# Shaping a minibinder against an actinomycete acetyltransferase

The target was an acetyltransferase from Actinomycetes, or possibly one domain of it. Its binding site spanned helices, strands and loops, combining hydrophobic patches with many acidic side chains.

Target sequence: MPALHIRRSIGPAEYPALVAIWRSAVDATHDFLSDADRDEIHSKLASDYFPAVLLSVAEREGRPVGFSGVLDGALEMLFVDAAERGTGVGSALLTHAIAEQGVTRVDVNEQNASAAGFYAHRGFEVVGRSETDEAGRPYPLLHLRLGSL

The starting design was a helical minibinder of 64 residues: SAEQAADMARRFLETSRPTREEREFARRFIRGVERNPGEFADPEKNPEVRRLVRMVLRELRRLQ

Backbone model:
Amino acid sequence: MPALHIRRSIGPAEYPALVAIWRSAVDATHDFLSDADRDEIHSKLASDYFPAVLLSVAEREGRPVGFSGVLDGALEMLFVDAAERGTGVGSALLTHAIAEQGVTRVDVNEQNASAAGFYAHRGFEVVGRSETDEAGRPYPLLHLRLGSL
Amino acid sequence: SAEQAADMARRFLETSRPTREEREFARRFIRGVERNPGEFADPEKNPEVRRLVRMVLRELRRLQ
């Protein structure tokens, strides 16, 4: 397979490609989110979310295939193009985030069992659970922390 | 920039259904930018900007 290369994002000119990766991944795997929630997040990616984090891009032969976002030791985003699922892109991005960006924490939607399993297999442990807001919305979170090395 | 951070706070108040504590913080943040924009000249080094950013990123946690 072509070598996977992980780099910092080149900035806003690249954001449309990252939005497309995000939409591909979410449409394929995120049945637990309503269409309204997907659309709201979609509308804020380039304006609010991508600028707020340290973005890293995984690419094959110059084509972006996944990305991660990190802030203050927390993995805030990890998304892989749906066509690249199962090819090691997510693991490579997570390994890079841990080793190079100091990630030790991630919050996971409790309803996203696939993501919880992904992090559990890579050394993260559940250390807490919280409701997502005081209005009782149905998105409670699991708080994960990287176990001892 | 300071104005970009204030715009982020305004959008958060309008679209994200904040808790009472989050709403109070976002309103204080906006007032802070309005009163002392020079204090936000380097928003990446400001702890209040980091807190705002974490609060805004709450929506993304639903996806993981």
């Amino acid at each position: 397979m072509p070598a996977l290369h992980i780099r910092r994002s080149i900035g806003p000119a690249e954001y449309p490609a990252l939005v497309a990766i995000w939409r591909s991944a979410v449409d394929a795997t995120h049945d637990f989110l309503s269409d309204a929630d997907r659309d709201e997040i979609h509308s804020k990616l380039a304006s609010d979310y991508f600028p707020a984090v340290l973005l890293s891009v995984a690419e094959r032969e110059g084509r972006p295939v996944g990305f991660s976002g990190v802030l203050d030791g927390a993995l805030e985003m990890l998304f892989v193009d749906a066509a690249e699922r199962g090819t090691g892109v997510g693991s490579a991005l997570l390994t890079h985030a841990i080793a190079e960006q100091g990630v030790t924490r991630v919050d996971v939607n409790e309803q996203n069992a696939s993501a919880a399993g992904f992090y559990a297999h890579r050394g993260f442990e559940v250390v807490g659970r919280s409701e997502t807001d005081e209005a009782g919305r149905p998105y409670p979170l699991l708080h994960l922390r990287l176990g001892s090395l | 920039s300071a104005e970009q951070a204030a715009d982020m706070a305004r959008r958060f108040l309008e679209t994200s259904r904040p808790t009472r504590e989050e709403r109070e913080f976002a309103r204080r943040f906006i007032r802070g930018v309005e009163r002392n924009p020079g204090e936000f000249a380097d928003p990446e080094k400001n702890p209040e900007v980091r807190r705002l950013v974490r609060m805004v990123l709450r929506e993304l946690r639903r996806l993981q």

Every structure and effect on binding described here was a model's prediction, presumably a sensible guess but never a measurement.

At the start, the binder's first helix lay against target Lys44 and Asp48. Its fourth helix ran past target Tyr49 and Glu76, placing binder Leu63 in a hydrophobic pocket. Below, mutations always refer to the binder, and the residues they touch belong to the target.

## Where the two helices meet the target

The first mutant was Gln4→Ile/Val53→Tyr. Binder Gln4, on the first helix, had no consistent partner, while binder Val53, on the fourth, rested against target Ala52. Computed binding went up sharply, and both mutations were carried forward. Ile4 only grazed Ser47 and Pro51, Tyr53 still rested on Ala52, and binder Met8 gained a contact with Pro51. Better nonpolar coverage of this patch may have helped, but such modest changes did not fully explain the gain or show which mutation supplied it.

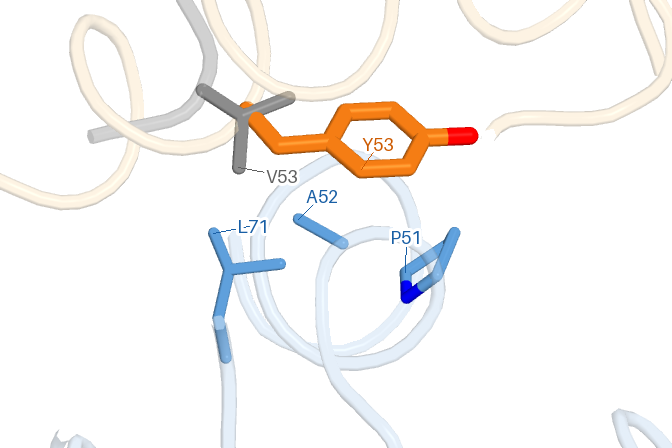
Val53→Tyr, with the old side chain in gray, the new one in orange, and target Pro51, Ala52 and Leu71 in blue. These views use one predicted model apiece and draw its polar contacts as dashes; only those that persist from model to model count as bonds in the text.

Arg50→Gln/Leu57→Met changed two residues of the fourth helix. Arg50 had formed a salt bridge with Asp72, and Leu57 had nestled among target Tyr49, Ala52, Val53, Leu71 and Glu76. The mutant ranked worse than the best design so far. Gln50 merely brushed Leu71 and Asp72, while Met57 traded Leu71 for Met77. Either the lost charge pair or methionine's greater flexibility could have been responsible.

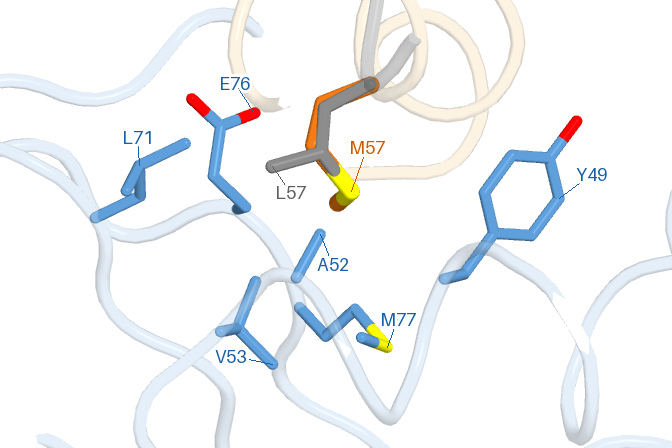
Leu57→Met among target Tyr49, Ala52, Val53, Leu71, Glu76 and Met77.

Arg11→His/Tyr53→Val replaced the first helix's salt bridge to Asp48 and restored the original residue beside Ala52. The calculation strongly disfavored it. His11 hydrogen-bonded to Asp48, and the valine still touched Ala52. A mostly neutral histidine probably made a poorer partner for aspartate, though removing the tyrosine may also have undone the earlier gain.

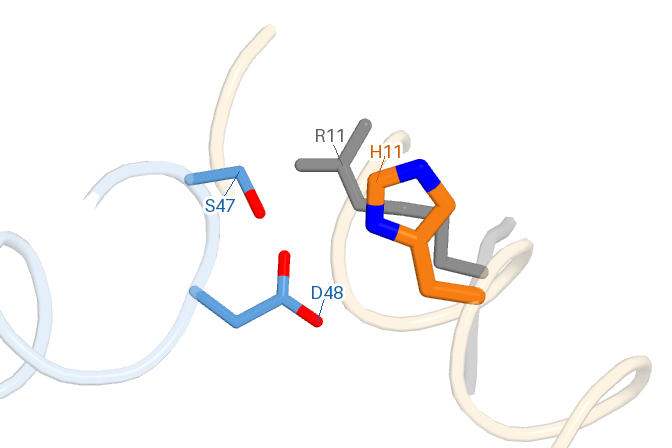
Arg11→His beside target Ser47 and Asp48.

Tyr53→Leu/Leu57→Phe moved the aromatic ring one helical turn, from the position over Ala52 to the one between Tyr49 and Glu76. By the model, this mutant was far less likely to bind. It could not be placed reliably on the target, leaving its contacts unknown. Phenylalanine may have been too bulky for the space that leucine filled.

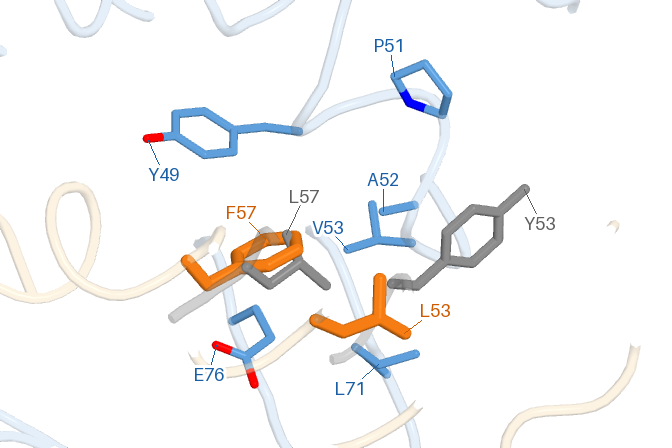
Tyr53→Leu/Leu57→Phe with target Tyr49, Ala52, Leu71 and Glu76.

## The fourth helix and its tip

In Glu59→Pro/Gln64→Tyr, the original glutamate had touched Tyr49 and paired with Arg137, despite lying near the like-charged Glu40. Gln64, the binder's terminal residue, had hydrogen-bonded to the backbones of Glu76 and Asn109. The pair was predicted to be very harmful. Pro59 lay against Ile41 and Tyr49, while Tyr64 touched Met77 and kept the Asn109 bond. The salt bridge and the Glu76 bond were gone, and proline, which lacks a backbone amide hydrogen, probably strained the helix.

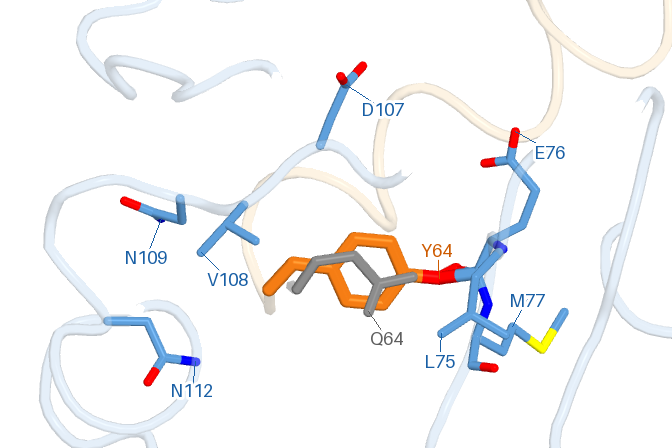
Gln64→Tyr near target Glu76, Met77 and Asn109.

Arg54→Pro/Arg58→Gln removed two positive charges. Arg54 had touched Leu71 and paired with Asp72, and Arg58 had lain against Glu134 and Ala135, close to Arg137. Computed binding fell steeply, and no dependable arrangement of the complex emerged. A proline within the helix was a likely culprit, although weaker attraction to the acidic surface could have contributed.

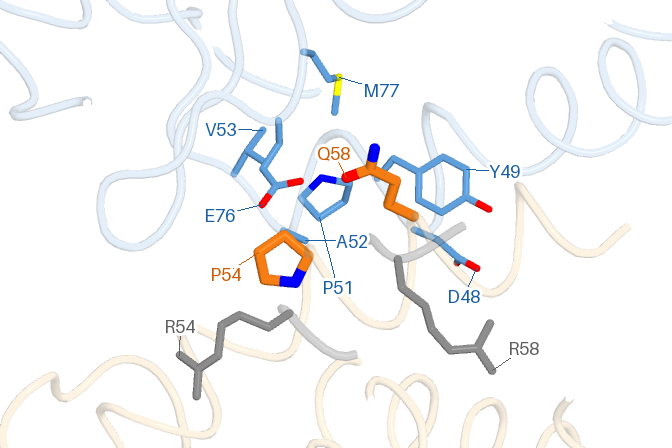
Arg54→Pro/Arg58→Gln laid onto the earlier design's pose, with target Tyr49, Ala52, Glu76 and Met77.

Tyr53→Lys/Leu57→Val revisited the tyrosine over Ala52 and the leucine beside Tyr49. It ranked below the best design so far. Lys53 reached Ala52 and Leu71, but Val57 retained only Glu76 among the leucine's neighbors. Valine seemed too short to fill that hollow, though its effect could not be separated from the lysine's.

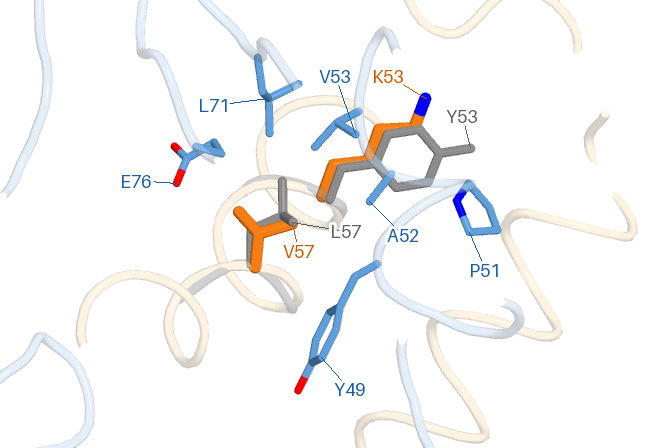
Tyr53→Lys/Leu57→Val against target Tyr49, Ala52, Leu71 and Glu76.

Tyr53→Arg/Leu57→Phe put a long cation and an aromatic ring in place of the same two residues around Ala52. This combination was heavily disfavored, and the model found no convincing way to seat it. Both mutants containing Phe57 had now behaved this way, suggesting that the ring fitted poorly, but both had also lost Tyr53.

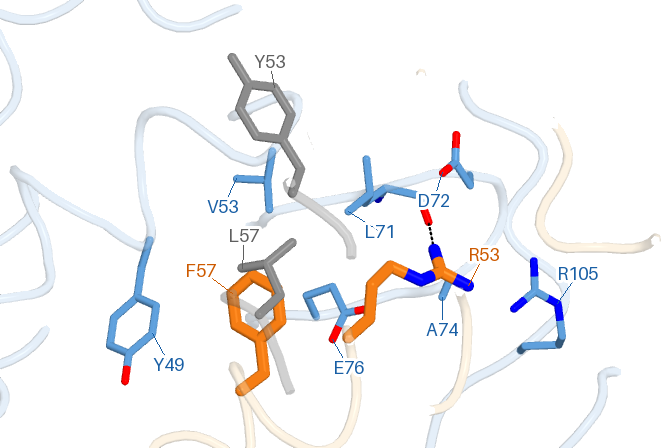
Tyr53→Arg/Leu57→Phe with target Tyr49, Leu71, Asp72, Glu76 and Arg105.

Arg58→Lys/Gln64→Ile altered the arginine lying on Glu134 and Ala135, along with the glutamine bonded to Glu76 and Asn109. The mutant ranked far worse. Lys58 made a salt bridge with Glu134, but Ile64 lost both hydrogen bonds and moved against Ile41 and Phe79, which lined the pocket for binder Leu63. Binder Glu59 also lost its bridge to Arg137. Rearranging the tip probably cost more than the new charge pair returned.

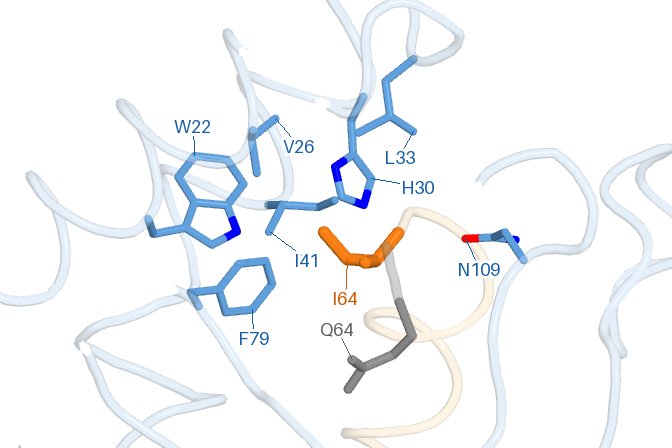
Gln64→Ile, with the old binder laid onto the new pose, near target Ile41, Phe79 and Asn109.

Leu57→Asn/Leu63→Gln made two hydrophobic residues polar. Leu57 had filled the hollow by Tyr49, while Leu63 had been enclosed by Trp22, His30, Leu33, Ile41 and Phe79. The model judged binding much less likely and gave no trustworthy placement. Burying amides is costly without hydrogen-bond partners, so these largely nonpolar sites presumably suited leucine better.

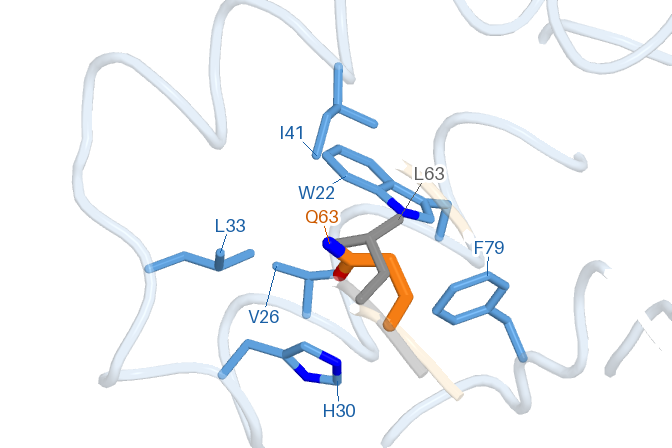
Leu63→Gln among target Trp22, Val26, His30, Leu33, Ile41 and Phe79.

## Around target Asp48, Tyr49 and Asp72

Met8→Trp/Arg54→Leu involved both contacting helices. Met8 had leaned on Asp48 and Pro51, and Arg54 had met Leu71 and Asp72. The predicted harm was large, and the complex was too uncertain for its contacts to be read. Tryptophan may have crowded the first helix against the target, and leucine could not have replaced the salt bridge to Asp72.

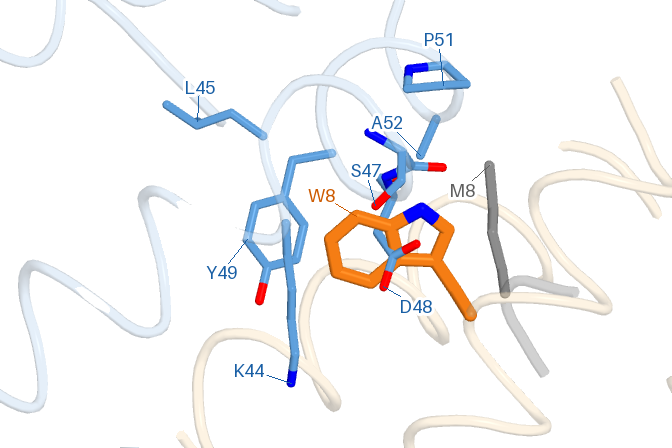
Met8→Trp laid onto the earlier design's pose, near target Ser47, Asp48 and Pro51.

Arg50→Ile/Leu60→Arg shifted a positive charge along the fourth helix. Arg50 had paired with Asp72, and Leu60 had sat against Tyr49 and Met77. Computed binding dropped substantially. Ile50 touched Leu71 and Asp72, while Arg60 reached Ile41 and Tyr49 and formed both a salt bridge and a hydrogen bond with Glu76. These gains apparently failed to repay the lost Asp72 bridge and the cost of drawing a charge out of water.

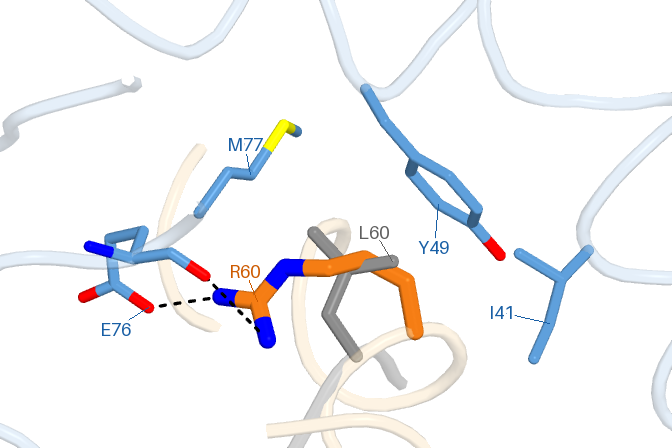
Leu60→Arg among target Ile41, Tyr49, Glu76 and Met77.

Met8→Ile/Glu59→Asp shortened two side chains while keeping their character. Met8 had touched Asp48 and Pro51, and Glu59 had lain among Glu40, Tyr49 and Arg137. The calculation favored this mutant, which became the best design so far and the basis for subsequent mutations. Ile8 kept the Asp48 contact, and Asp59 left Tyr49 but stayed paired with Arg137 and close to Glu40. Binder Gln64 gained a backbone hydrogen bond to Asn112. Less flexible side chains may have been easier to fix in place, though neither mutation was tested alone.

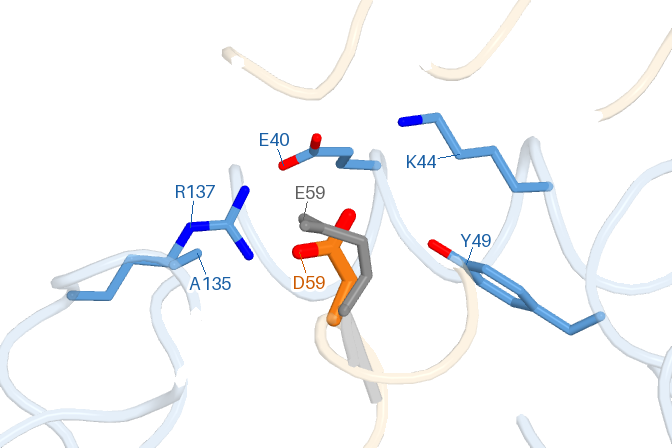
Glu59→Asp with target Glu40, Lys44, Tyr49, Ala135 and Arg137.

## The target's strands and neighboring loops

Tyr53→Trp/Gln64→Leu enlarged the ring over Ala52 and replaced the terminal glutamine, which now contacted Glu76, Val108, Asn109 and Asn112. It ranked far below the best design so far. Trp53 touched Ala52 and Leu71, and Leu64 settled among Glu76, Met77, Leu78 and Val106. The Asn109 bond survived, but those to Glu76 and Asn112 did not. Nonpolar contact was probably a poor substitute for them, although the tryptophan may have shared the blame.

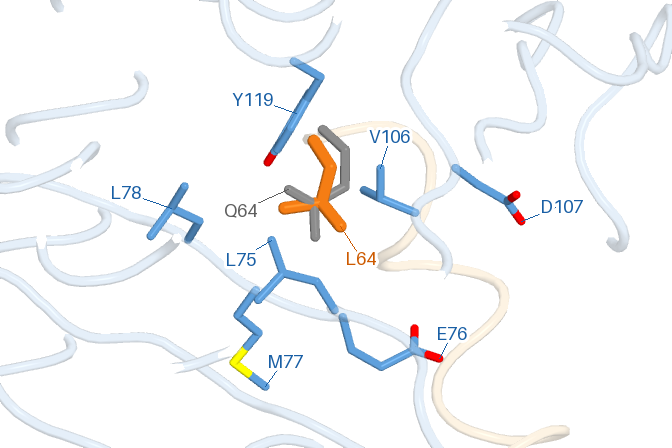
Gln64→Leu near target Glu76, Met77, Leu78 and Val106.

Arg61→Asn/Leu63→Ile changed the pocket leucine and an arginine that had bridged Glu76 and Glu134 while touching Asp107 and Leu141. Computed binding went down. Ile63 kept the same pocket partners, whereas Asn61 touched Asp133, Glu134 and Leu141 and hydrogen-bonded to the Glu134 backbone. Binder Thr15 and Ser16 lost their bonds to Lys44, which now paired with binder Asp59. Losing Arg61's salt bridges seemed the likeliest cause, though isoleucine's different shape could also have mattered.

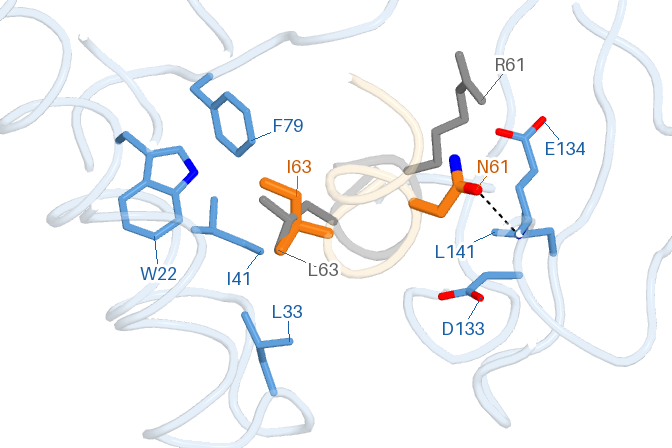
Arg61→Asn/Leu63→Ile with target Trp22, Ile41, Phe79, Asp133, Glu134 and Leu141.

In Ile8→Thr/Arg58→Met, the old residues had rested on Asp48 and on the Glu134–Ala135 loop, respectively. The change was predicted to be strongly harmful. Thr8 added a hydrogen bond to Asp48, but Met58 made no lasting contact, and binder Arg62 drew away from Leu33 and Asp37. Releasing the loop may have loosened the end of the fourth helix.

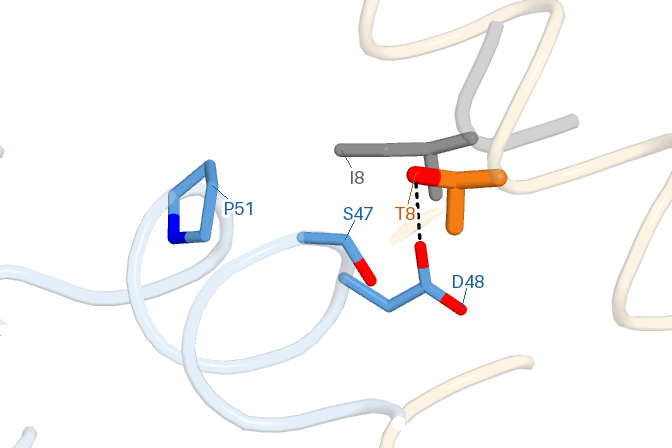
Ile8→Thr beside target Ser47, Asp48 and Pro51.

## The whole interface

The best design overall carried Gln4→Ile/Met8→Ile/Val53→Tyr/Glu59→Asp. It ranked far better than the start, and its interface was predicted with confidence.

Final sequence: SAEIAADIARRFLETSRPTREEREFARRFIRGVERNPGEFADPEKNPEVRRLYRMVLRDLRRLQ

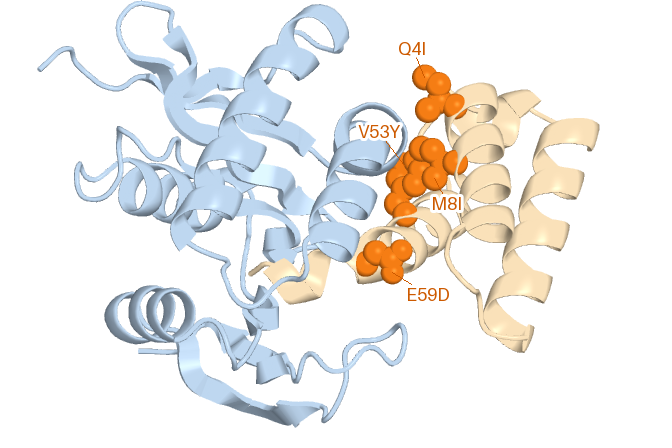
The final complex, with the target in pale blue, the binder in pale orange, and side chains that differ from the start as orange spheres.

Because mutations came in pairs, the preferences at individual positions remained inferences. The predictions favored a fourth helix with leucines at 57, 60 and 63, the first two against target Tyr49 and the third in the pocket by Trp22 and Phe79. Around them, they favored arginines facing the target's acids: 50 and 54 at Asp72, 58 by Glu134, and 61 between Glu76 and Glu134. The preferred binder also had tyrosine at 53, a short acid at 59 facing Arg137, and a hydrogen-bonding glutamine at 64. Its first helix offered isoleucines at 4 and 8, with Arg11 paired to target Asp48.

The calculation disfavored mutants that put proline in the fourth helix, phenylalanine at 57 or tryptophan at 8, as well as those that made the leucine positions polar, replaced these arginines or made the terminal residue hydrophobic. New contacts alone did not ensure better predicted binding, which rose only when the leucines, the arginines and the terminal glutamine all stayed in place.